# Editing a minibinder against a cytoplasmic protein

The target is a cytoplasmic protein, or possibly one domain of it. Its binding site spans several helices, a strand and nearby loops, and mixes aromatic side chains with charges of both signs.

Target sequence: MNDEYLNQLYSDIAQIVAETIPEEWEKFYLYGEVVEGKQTSRFYYYPMNRDEPIYSHNIPELFTMSEEEYYRLWNNLLDTMQELKKAFVANKQEPWTNFTMIVDKTGKMNMDFSYEDLSNTDPHERRTIWNYELLGIMPKSNSGRQILQQYLEEKEKEGNS

Starting binder, 63 residues: MRRLRPYDSFEPWGEMYELLSRKGYRGISEEEFREYLRERGVPEDEIEDMVEEYREFRFERRA

Predicted starting complex, target first:
């Protein structure tokens, strides 16, 4: 297998996200996770000329897209993500556990793969940090604020070493 | 004052999330979950943040 197949899979993933967005958009941020026996994804996108992002799982509620159509697109996305991970393994590359894809309206794409073992991690913590780092979203819950404060303190220590 | 509400003394949010998941809260509606949080005294703005994460948790596919 060659880089052309991997690039096709990146394009397929981005196309599914674009198909899911029911309006003109400037940028989207996709989180994809494929681990043993479980897959999940979500994305946020910025509508054209707006500075507040839309959470992907709110789309059926906010627009006329049916829940059935949203689930079809979401399942297609997960299938394509699984194919991407299989392609990494088939090409003898280290298997990632999750990734972030960032795409703007010009089609510029950035892929960032993470290889962290997620089995003993706190998904609330991971979501809180991801939302802050990628989108600047400040958590509203007490636990989210504590997580972020501790994260920022640890990040500052690393920067000073 | 905020320190006197039952929610402020509650266990870590991630632990509560896992507990609710193990007890089959995946099968309850978002509105039922919202009401559960209200009964425990969670502030409305925090409720909406927690419901969004609950929604994300429901968007999980098992192989």
């Amino acid at each position: 297998m060659n880089d052309e197949y991997l690039n096709q899979l990146y394009s397929d993933i981005a196309q599914i996200v674009a198909e899911t967005i029911p309006e003109e958009w400037e940028k989207f941020y996709l989180y994809g996770e494929v681990v043993e026996g479980k897959q999940t994804s979500r994305f946020y996108y910025y509508p054209m000329n707006r500075d507040e992002p839309i959470y992907s799982h709110n789309i059926p509620e906010l627009f006329t897209m049916s829940e059935e159509e949203y689930y079809r697109l979401w399942n297609n996305l997960l299938d394509t993500m699984q194919e991407l991970k299989k392609a990494f393994v088939a090409n003898k590359q280290e298997p990632w556990t999750n990734f972030t894809m960032i795409v703007d309206k010009t089609g510029k794409m950035n892929m960032d793969f993470s290889y962290e073992d997620l089995s003993n991690t706190d998904p609330h913590e991971r979501r809180t940090i991801w939302n802050y780092e990628l989108l600047g979203i400040m958590p509203k819950s007490n636990s989210g604020r504590q997580i972020l404060q501790q994260y920022l303190e640890e990040k500052e220590k690393e920067g000073n070493s | 004052m905020r320190r006197l509400r039952p929610y402020d003394s509650f266990e870590p949010w991630g632990e509560m999330y896992e507990l609710l998941s193990r007890k089959g809260y995946r099968g309850i509606s978002e509105e039922e979950f919202r009401e559960y949080l209200r009964e425990r005294g969670v502030p409305e703005d925090e409720i909406e943040d927690m419901v969004e994460e609950y929604r994300e948790f429901r968007f999980e596919r098992r192989a």

The binder meets the site mainly through its third helix and the tail that follows. Each variant is made from, and compared with, the best design so far, called the working design. All structures and binding changes here come from computation, and none was measured in a lab.

1. E46Q removes a charge from the binder's third helix, where E46 lies against target K140 and S141 and forms a salt bridge with target R145. Computed binding goes down. Q46 has no lasting contact, and the binder shifts, giving up its hold on target H124 through W13 and on target Y55 and R127 through E52. Losing the charge pair probably loosens this end of the helix. The edit is dropped.

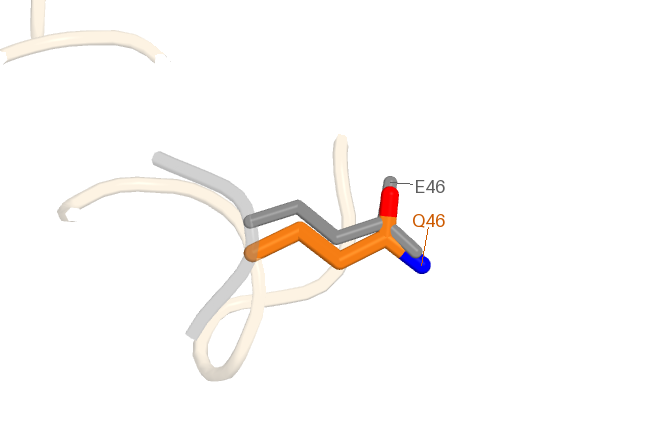
E46Q, with the old binder laid onto the new pose and no target residue near enough to draw; in close-ups the old side chain is gray, the new one orange and target residues blue. In every panel, a dashed line is a polar contact in that particular model; the description keeps to bonds found in a majority of the models.

2. R61K swaps one positive residue for another in the binder's tail. R61 hydrogen bonds to target Q39, N75 and Q82, rests against W74 and L78, and pairs with D79. Predicted binding is sharply reduced, and the model cannot place the binder with confidence. Charge alone seems insufficient: arginine's flat, branched tip can donate hydrogen bonds in several directions, which lysine cannot match. R61 stays.

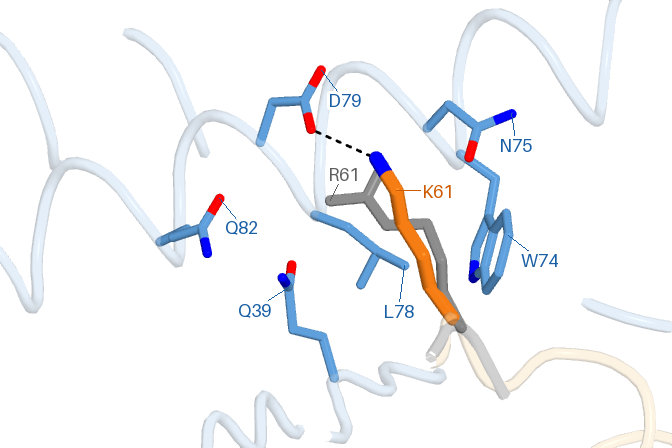
R61K with target Q39, W74, N75, L78, D79 and Q82.

3. P43T changes a loop proline just before the binder's third helix, with no regular target contact. The edit is predicted to boost binding. T43 does not engage the target either, but binder Y7 now meets target Q146, D49 bonds to the backbone of target S141, and E52 bonds to target Y44. Binder F59 loses a backbone bond to target T40, and R61 leaves target W74. A more flexible loop may let the helix settle differently. This becomes the working design.

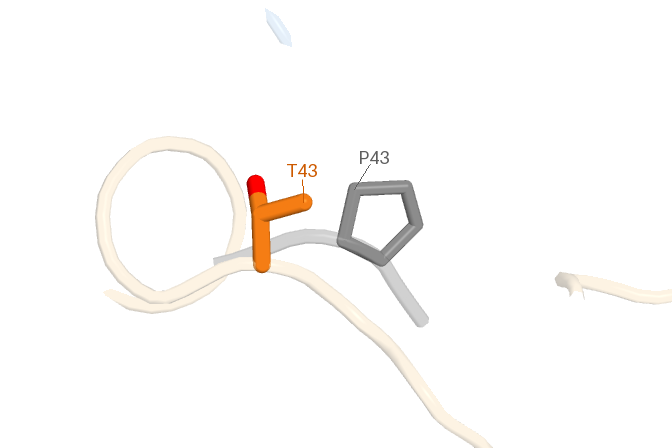
P43T, with no target residue near enough to draw.

4. W13S, E46F, R61W and A63N come together. In the binder's first helix, W13 touches and hydrogen bonds to target H124. E46 now only grazes target K140 and N142, R61 holds its polar network, and A63 pairs backbones with target G37. Computed binding falls steeply, leaving no reliable pose. Losing R61 is a likely cause, given variant 2, but the other edits may contribute. None is kept.

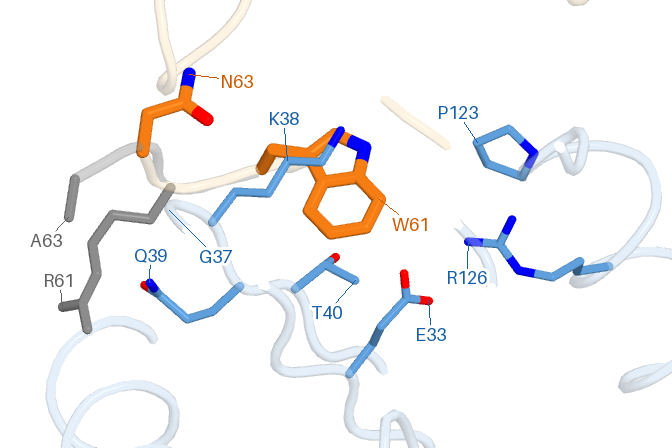
R61W and A63N with nearby target residues, including G37, K38, Q39 and T40.

5. This variant combines E46A, E52M, E60K and R61K. Besides the positions just described, it alters binder E52, which touches target Y44 and Y55 and pairs with R127, and binder E60, which lies against target K38 and T40. Predicted binding is reduced. A46 touches target S141 and M52 keeps target Y55, but K61 loses the arginine's contacts and K60 puts a positive charge beside target K38. Both lysines plausibly hurt, although the contacts do not explain why the drop is milder than for R61K alone. The working design stands.

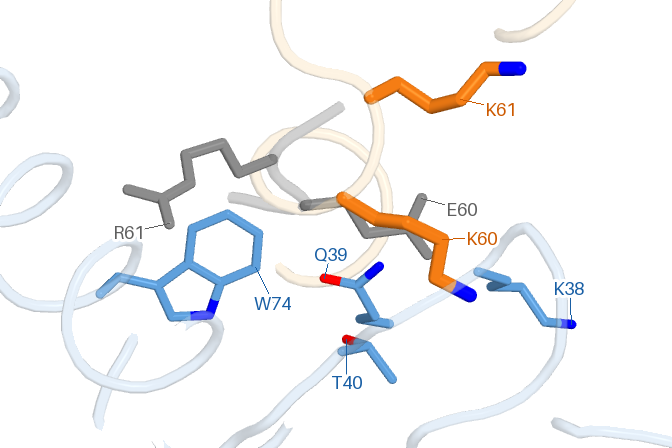
R61K and E60K with target K38, Q39, T40 and W74, the old binder laid onto the new pose.

6. M50I, E53L and E56V alter the third helix, and R61E the tail. Binder M50 has no regular partner, E53 touches target H124 and R127, E56 pairs with target R42 and R127, and R61 pairs with target D79. The set is predicted to diminish binding greatly, and no dependable pose emerges. It strips acids from a basic patch and would put one near target D79, either of which could be costly. It is discarded.

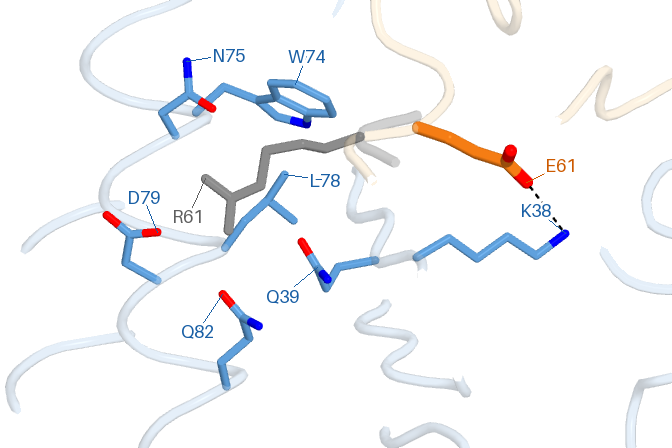
R61E with target K38, Q39, W74, N75, L78, D79 and Q82.

7. L4E, E11D, P12M and M50V fall in the binder's opening loop and its first and third helices. Of the old residues, only E11 brushes the target, at S143. Computed binding goes down. None of the new residues holds a contact, the binder shifts, and its Y7 leaves target Q146. The contacts say little about the cause, which may lie in the binder's own fold. These edits are left behind.

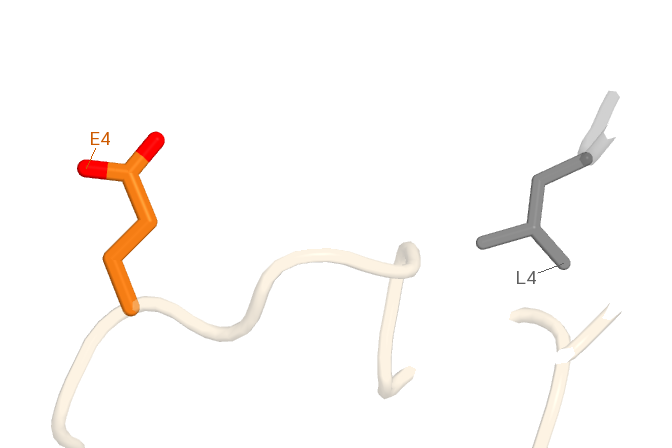
L4E, with the old binder laid onto the new pose and no target residue near enough to draw.

8. F59Y adds a hydroxyl at the end of the binder's third helix, where F59 nestles among target H57, Y70, Y71 and W74. Predicted binding is essentially unchanged. Y59 keeps those neighbors and hydrogen bonds to target E67, while the backbone bond to target W74 and binder Y7's contact disappear. The pocket appears to accept either ring. F59 stays.

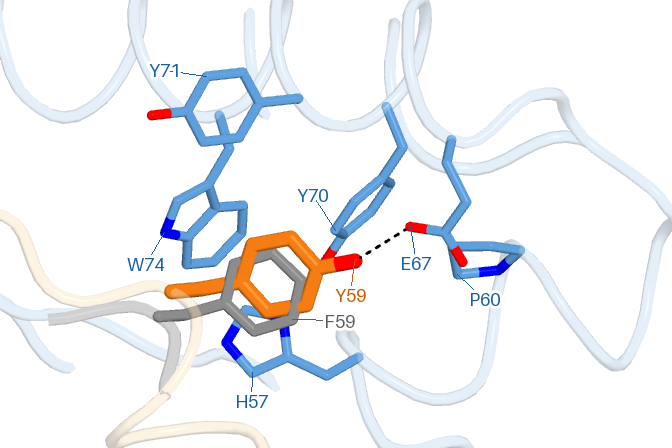
F59Y with target H57, E67, Y70, Y71 and W74.

9. S9L replaces a serine in the binder's opening loop that has no consistent target partner. Computed binding holds about level. L9 finds no partner either, so its larger, greasier side chain probably has little to bury against. Binder Y7 again leaves target Q146, suggesting that this contact matters little. The edit is not adopted.

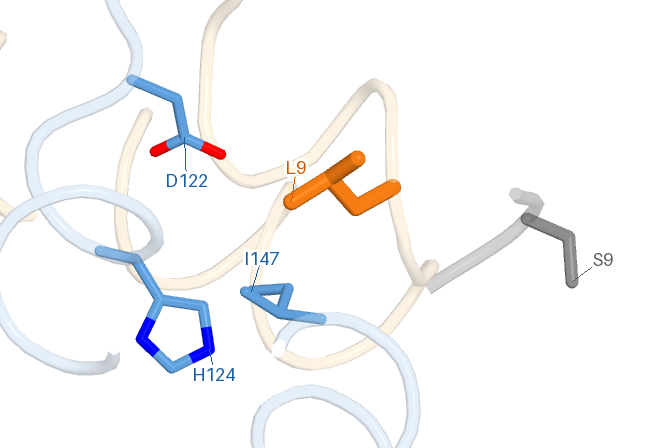
S9L with target D122, H124 and I147.

10. E52D, E60S, R62W and A63N change the third helix and tail. Binder E52 touches target Y44, Y55 and R127, E60 lies against target K38 and T40, R62 skims target G37 and K38, and A63 pairs backbones with G37. Predicted binding is improved. S60 hydrogen bonds to target T40, W62 leans on K38, and N63 adds a bond to Q39. The shorter D52 keeps only target Y55. Elsewhere, binder Y17 and E46 gain bonds to target H124 and S143, while binder E53 leaves H124. A closer fit along the target strand may explain the gain, though no single edit can be credited. All four enter the working design.

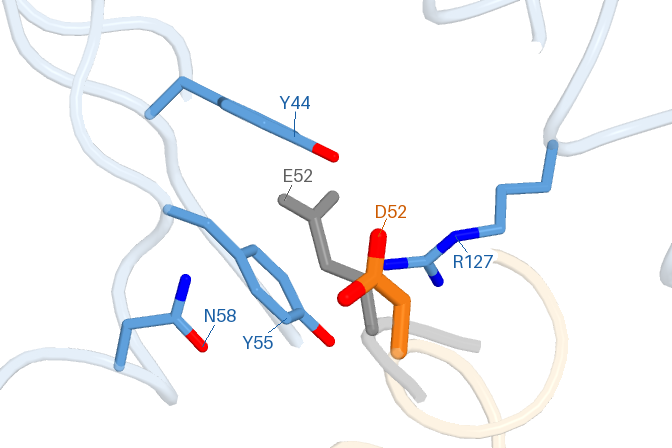
E52D with target Y44, Y55, N58 and R127.

11. E53G removes a third-helix side chain that rests against target R127. The edit is predicted to diminish binding. G53 hardly reaches that arginine, and binder E56 loses a hydrogen bond to target T40. Glycine offers little surface and tends to destabilize helices, so both effects may count. E53 is retained.

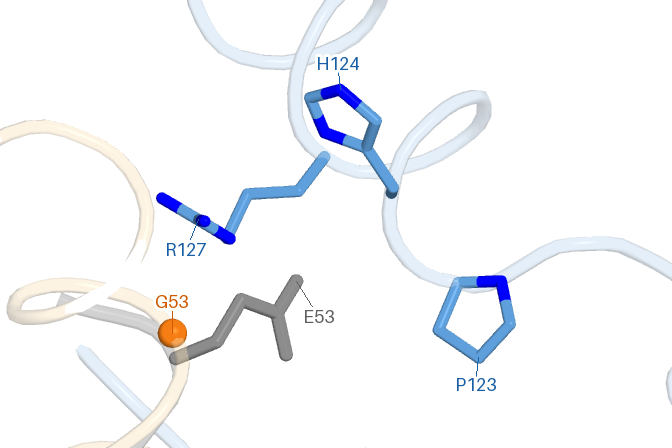
E53G with target P123, H124 and R127.

12. P6S, S9T, D52Y and S60N arrive together. Binder P6 has no regular partner, S9 brushes target Q146, D52 sits against target Y55, and S60 bonds to target T40. Computed binding goes down. Y52 reaches target Y55 and R127, and N60 bonds to target S41 and W74, but binder D49 loses backbone bonds to target K140 and S141. The larger residues may gain local contacts at the expense of the helix's overall seating. The working design is unaltered.

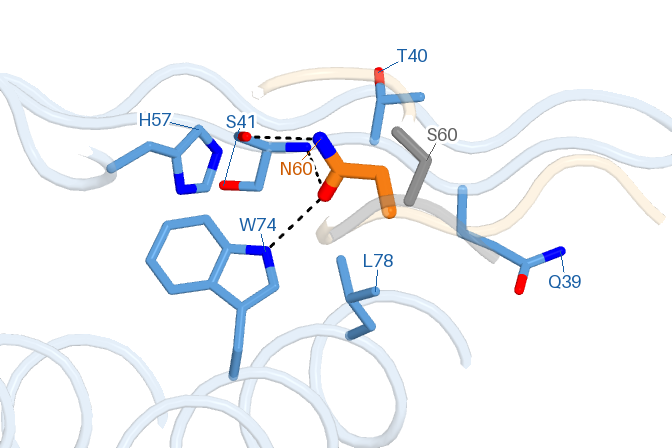
S60N with target Q39, T40, S41, H57, W74 and L78.

13. R58H replaces a third-helix arginine that forms a salt bridge with target E67. Predicted binding stays about the same. H58 hydrogen bonds to that same glutamate, so a polar partner may suffice here without a full charge. R58 remains.

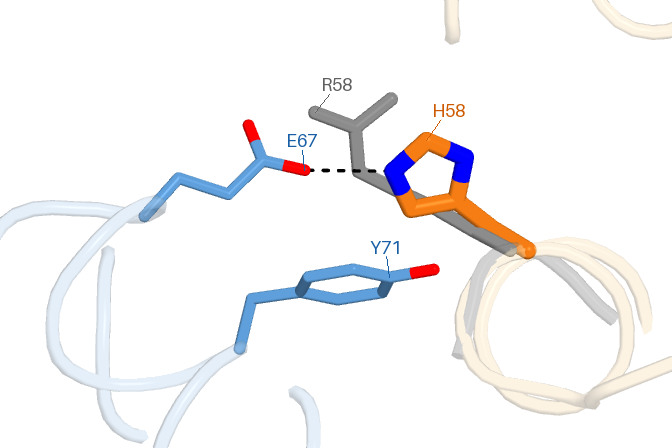
R58H with target E67 and Y71.

14. E56K reverses a charge in the third helix, where E56 bridges target R42 and R127 and hydrogen bonds to target T40. Computed binding drops sharply. K56 only skims target Y55 and H57, and the binder moves. The likely reason is that a lysine forfeits the salt bridges and is repelled by the arginines. E56 is kept.

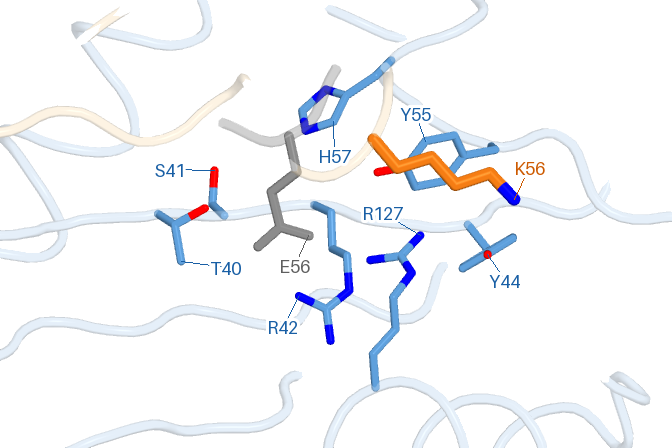
E56K with target T40, R42, Y55, H57 and R127.

15. R3V and L4S change the opening loop, and D45E and R55Y the third helix. Binder R3 grazes target D122, L4 now touches target E125 and Q150, and D45 lies against target K140. Binder R55 rests on target H57, bonds to N58 and pairs with E61. Predicted binding is greatly reduced. V3 and S4 hold no contacts, E45 keeps target K140, and the new tyrosine retains only target H57. Losing the arginine's polar contacts and the leucine's packing could both matter. The set is dropped.

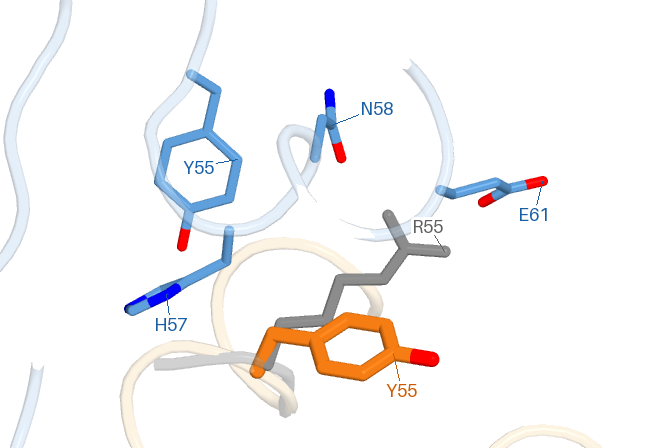
Binder edit R55Y with target Y55, H57, N58 and E61.

16. M1F, R3Y, W13S and Y17V alter the opening loop and first helix. Binder M1 and R3 brush target E125 and D122, W13 touches target H124 and S143, and Y17 lies against target P123 and bonds to the H124 backbone. The combination is predicted to diminish binding. F1, S13 and V17 have no lasting contacts, and Y3 only grazes target H124 and S143. Smaller side chains at 13 and 17 probably leave this patch poorly covered. These edits are not kept.

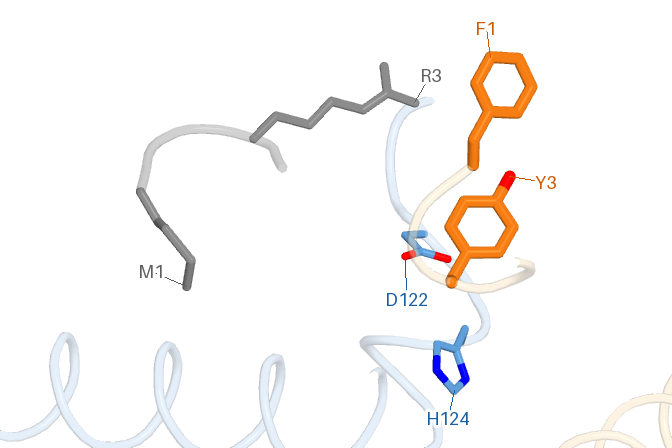
R3Y and M1F with target D122 and H124, the old binder laid onto the new pose.

The best design overall is variant 10, carrying P43T, E52D, E60S, R62W and A63N. Its predicted binding is greatly improved over the start, and its interface is modelled with confidence.

Final binder: MRRLRPYDSFEPWGEMYELLSRKGYRGISEEEFREYLRERGVTEDEIEDMVDEYREFRFSRWN

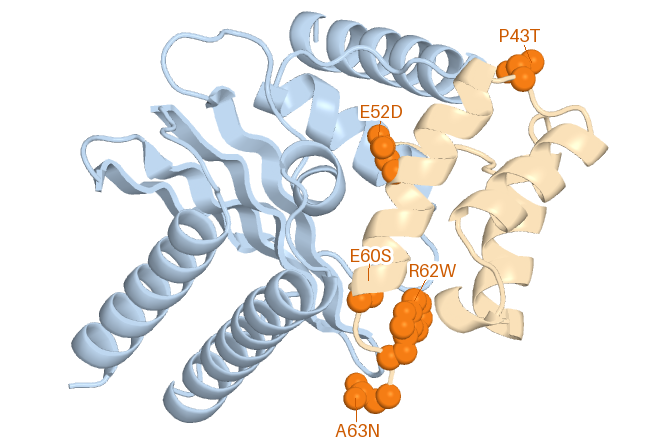
The final complex, with the target pale blue, the binder pale orange and side chains that differ from the start as orange spheres.

What does this target want? The predictions most clearly favor an arginine at binder position 61, among target Q39, N75, D79 and Q82, and a glutamate at 56, between target R42 and R127. They also favor glutamates at 46 and 53, and accept phenylalanine or tyrosine at 59 in the aromatic pocket. Position 58 takes arginine or histidine beside target E67, and threonine does better than proline at 43.

Evidence from grouped edits is less certain. It supports keeping binder R55 opposite target E61, the rings of binder W13 and Y17 near target H124, and binder D52 together with the tail of S60, W62 and N63. The predictions argue against replacing R61, even with lysine, putting a positive charge at 56 or glycine at 53, and assuming that residues outside the interface are free to change.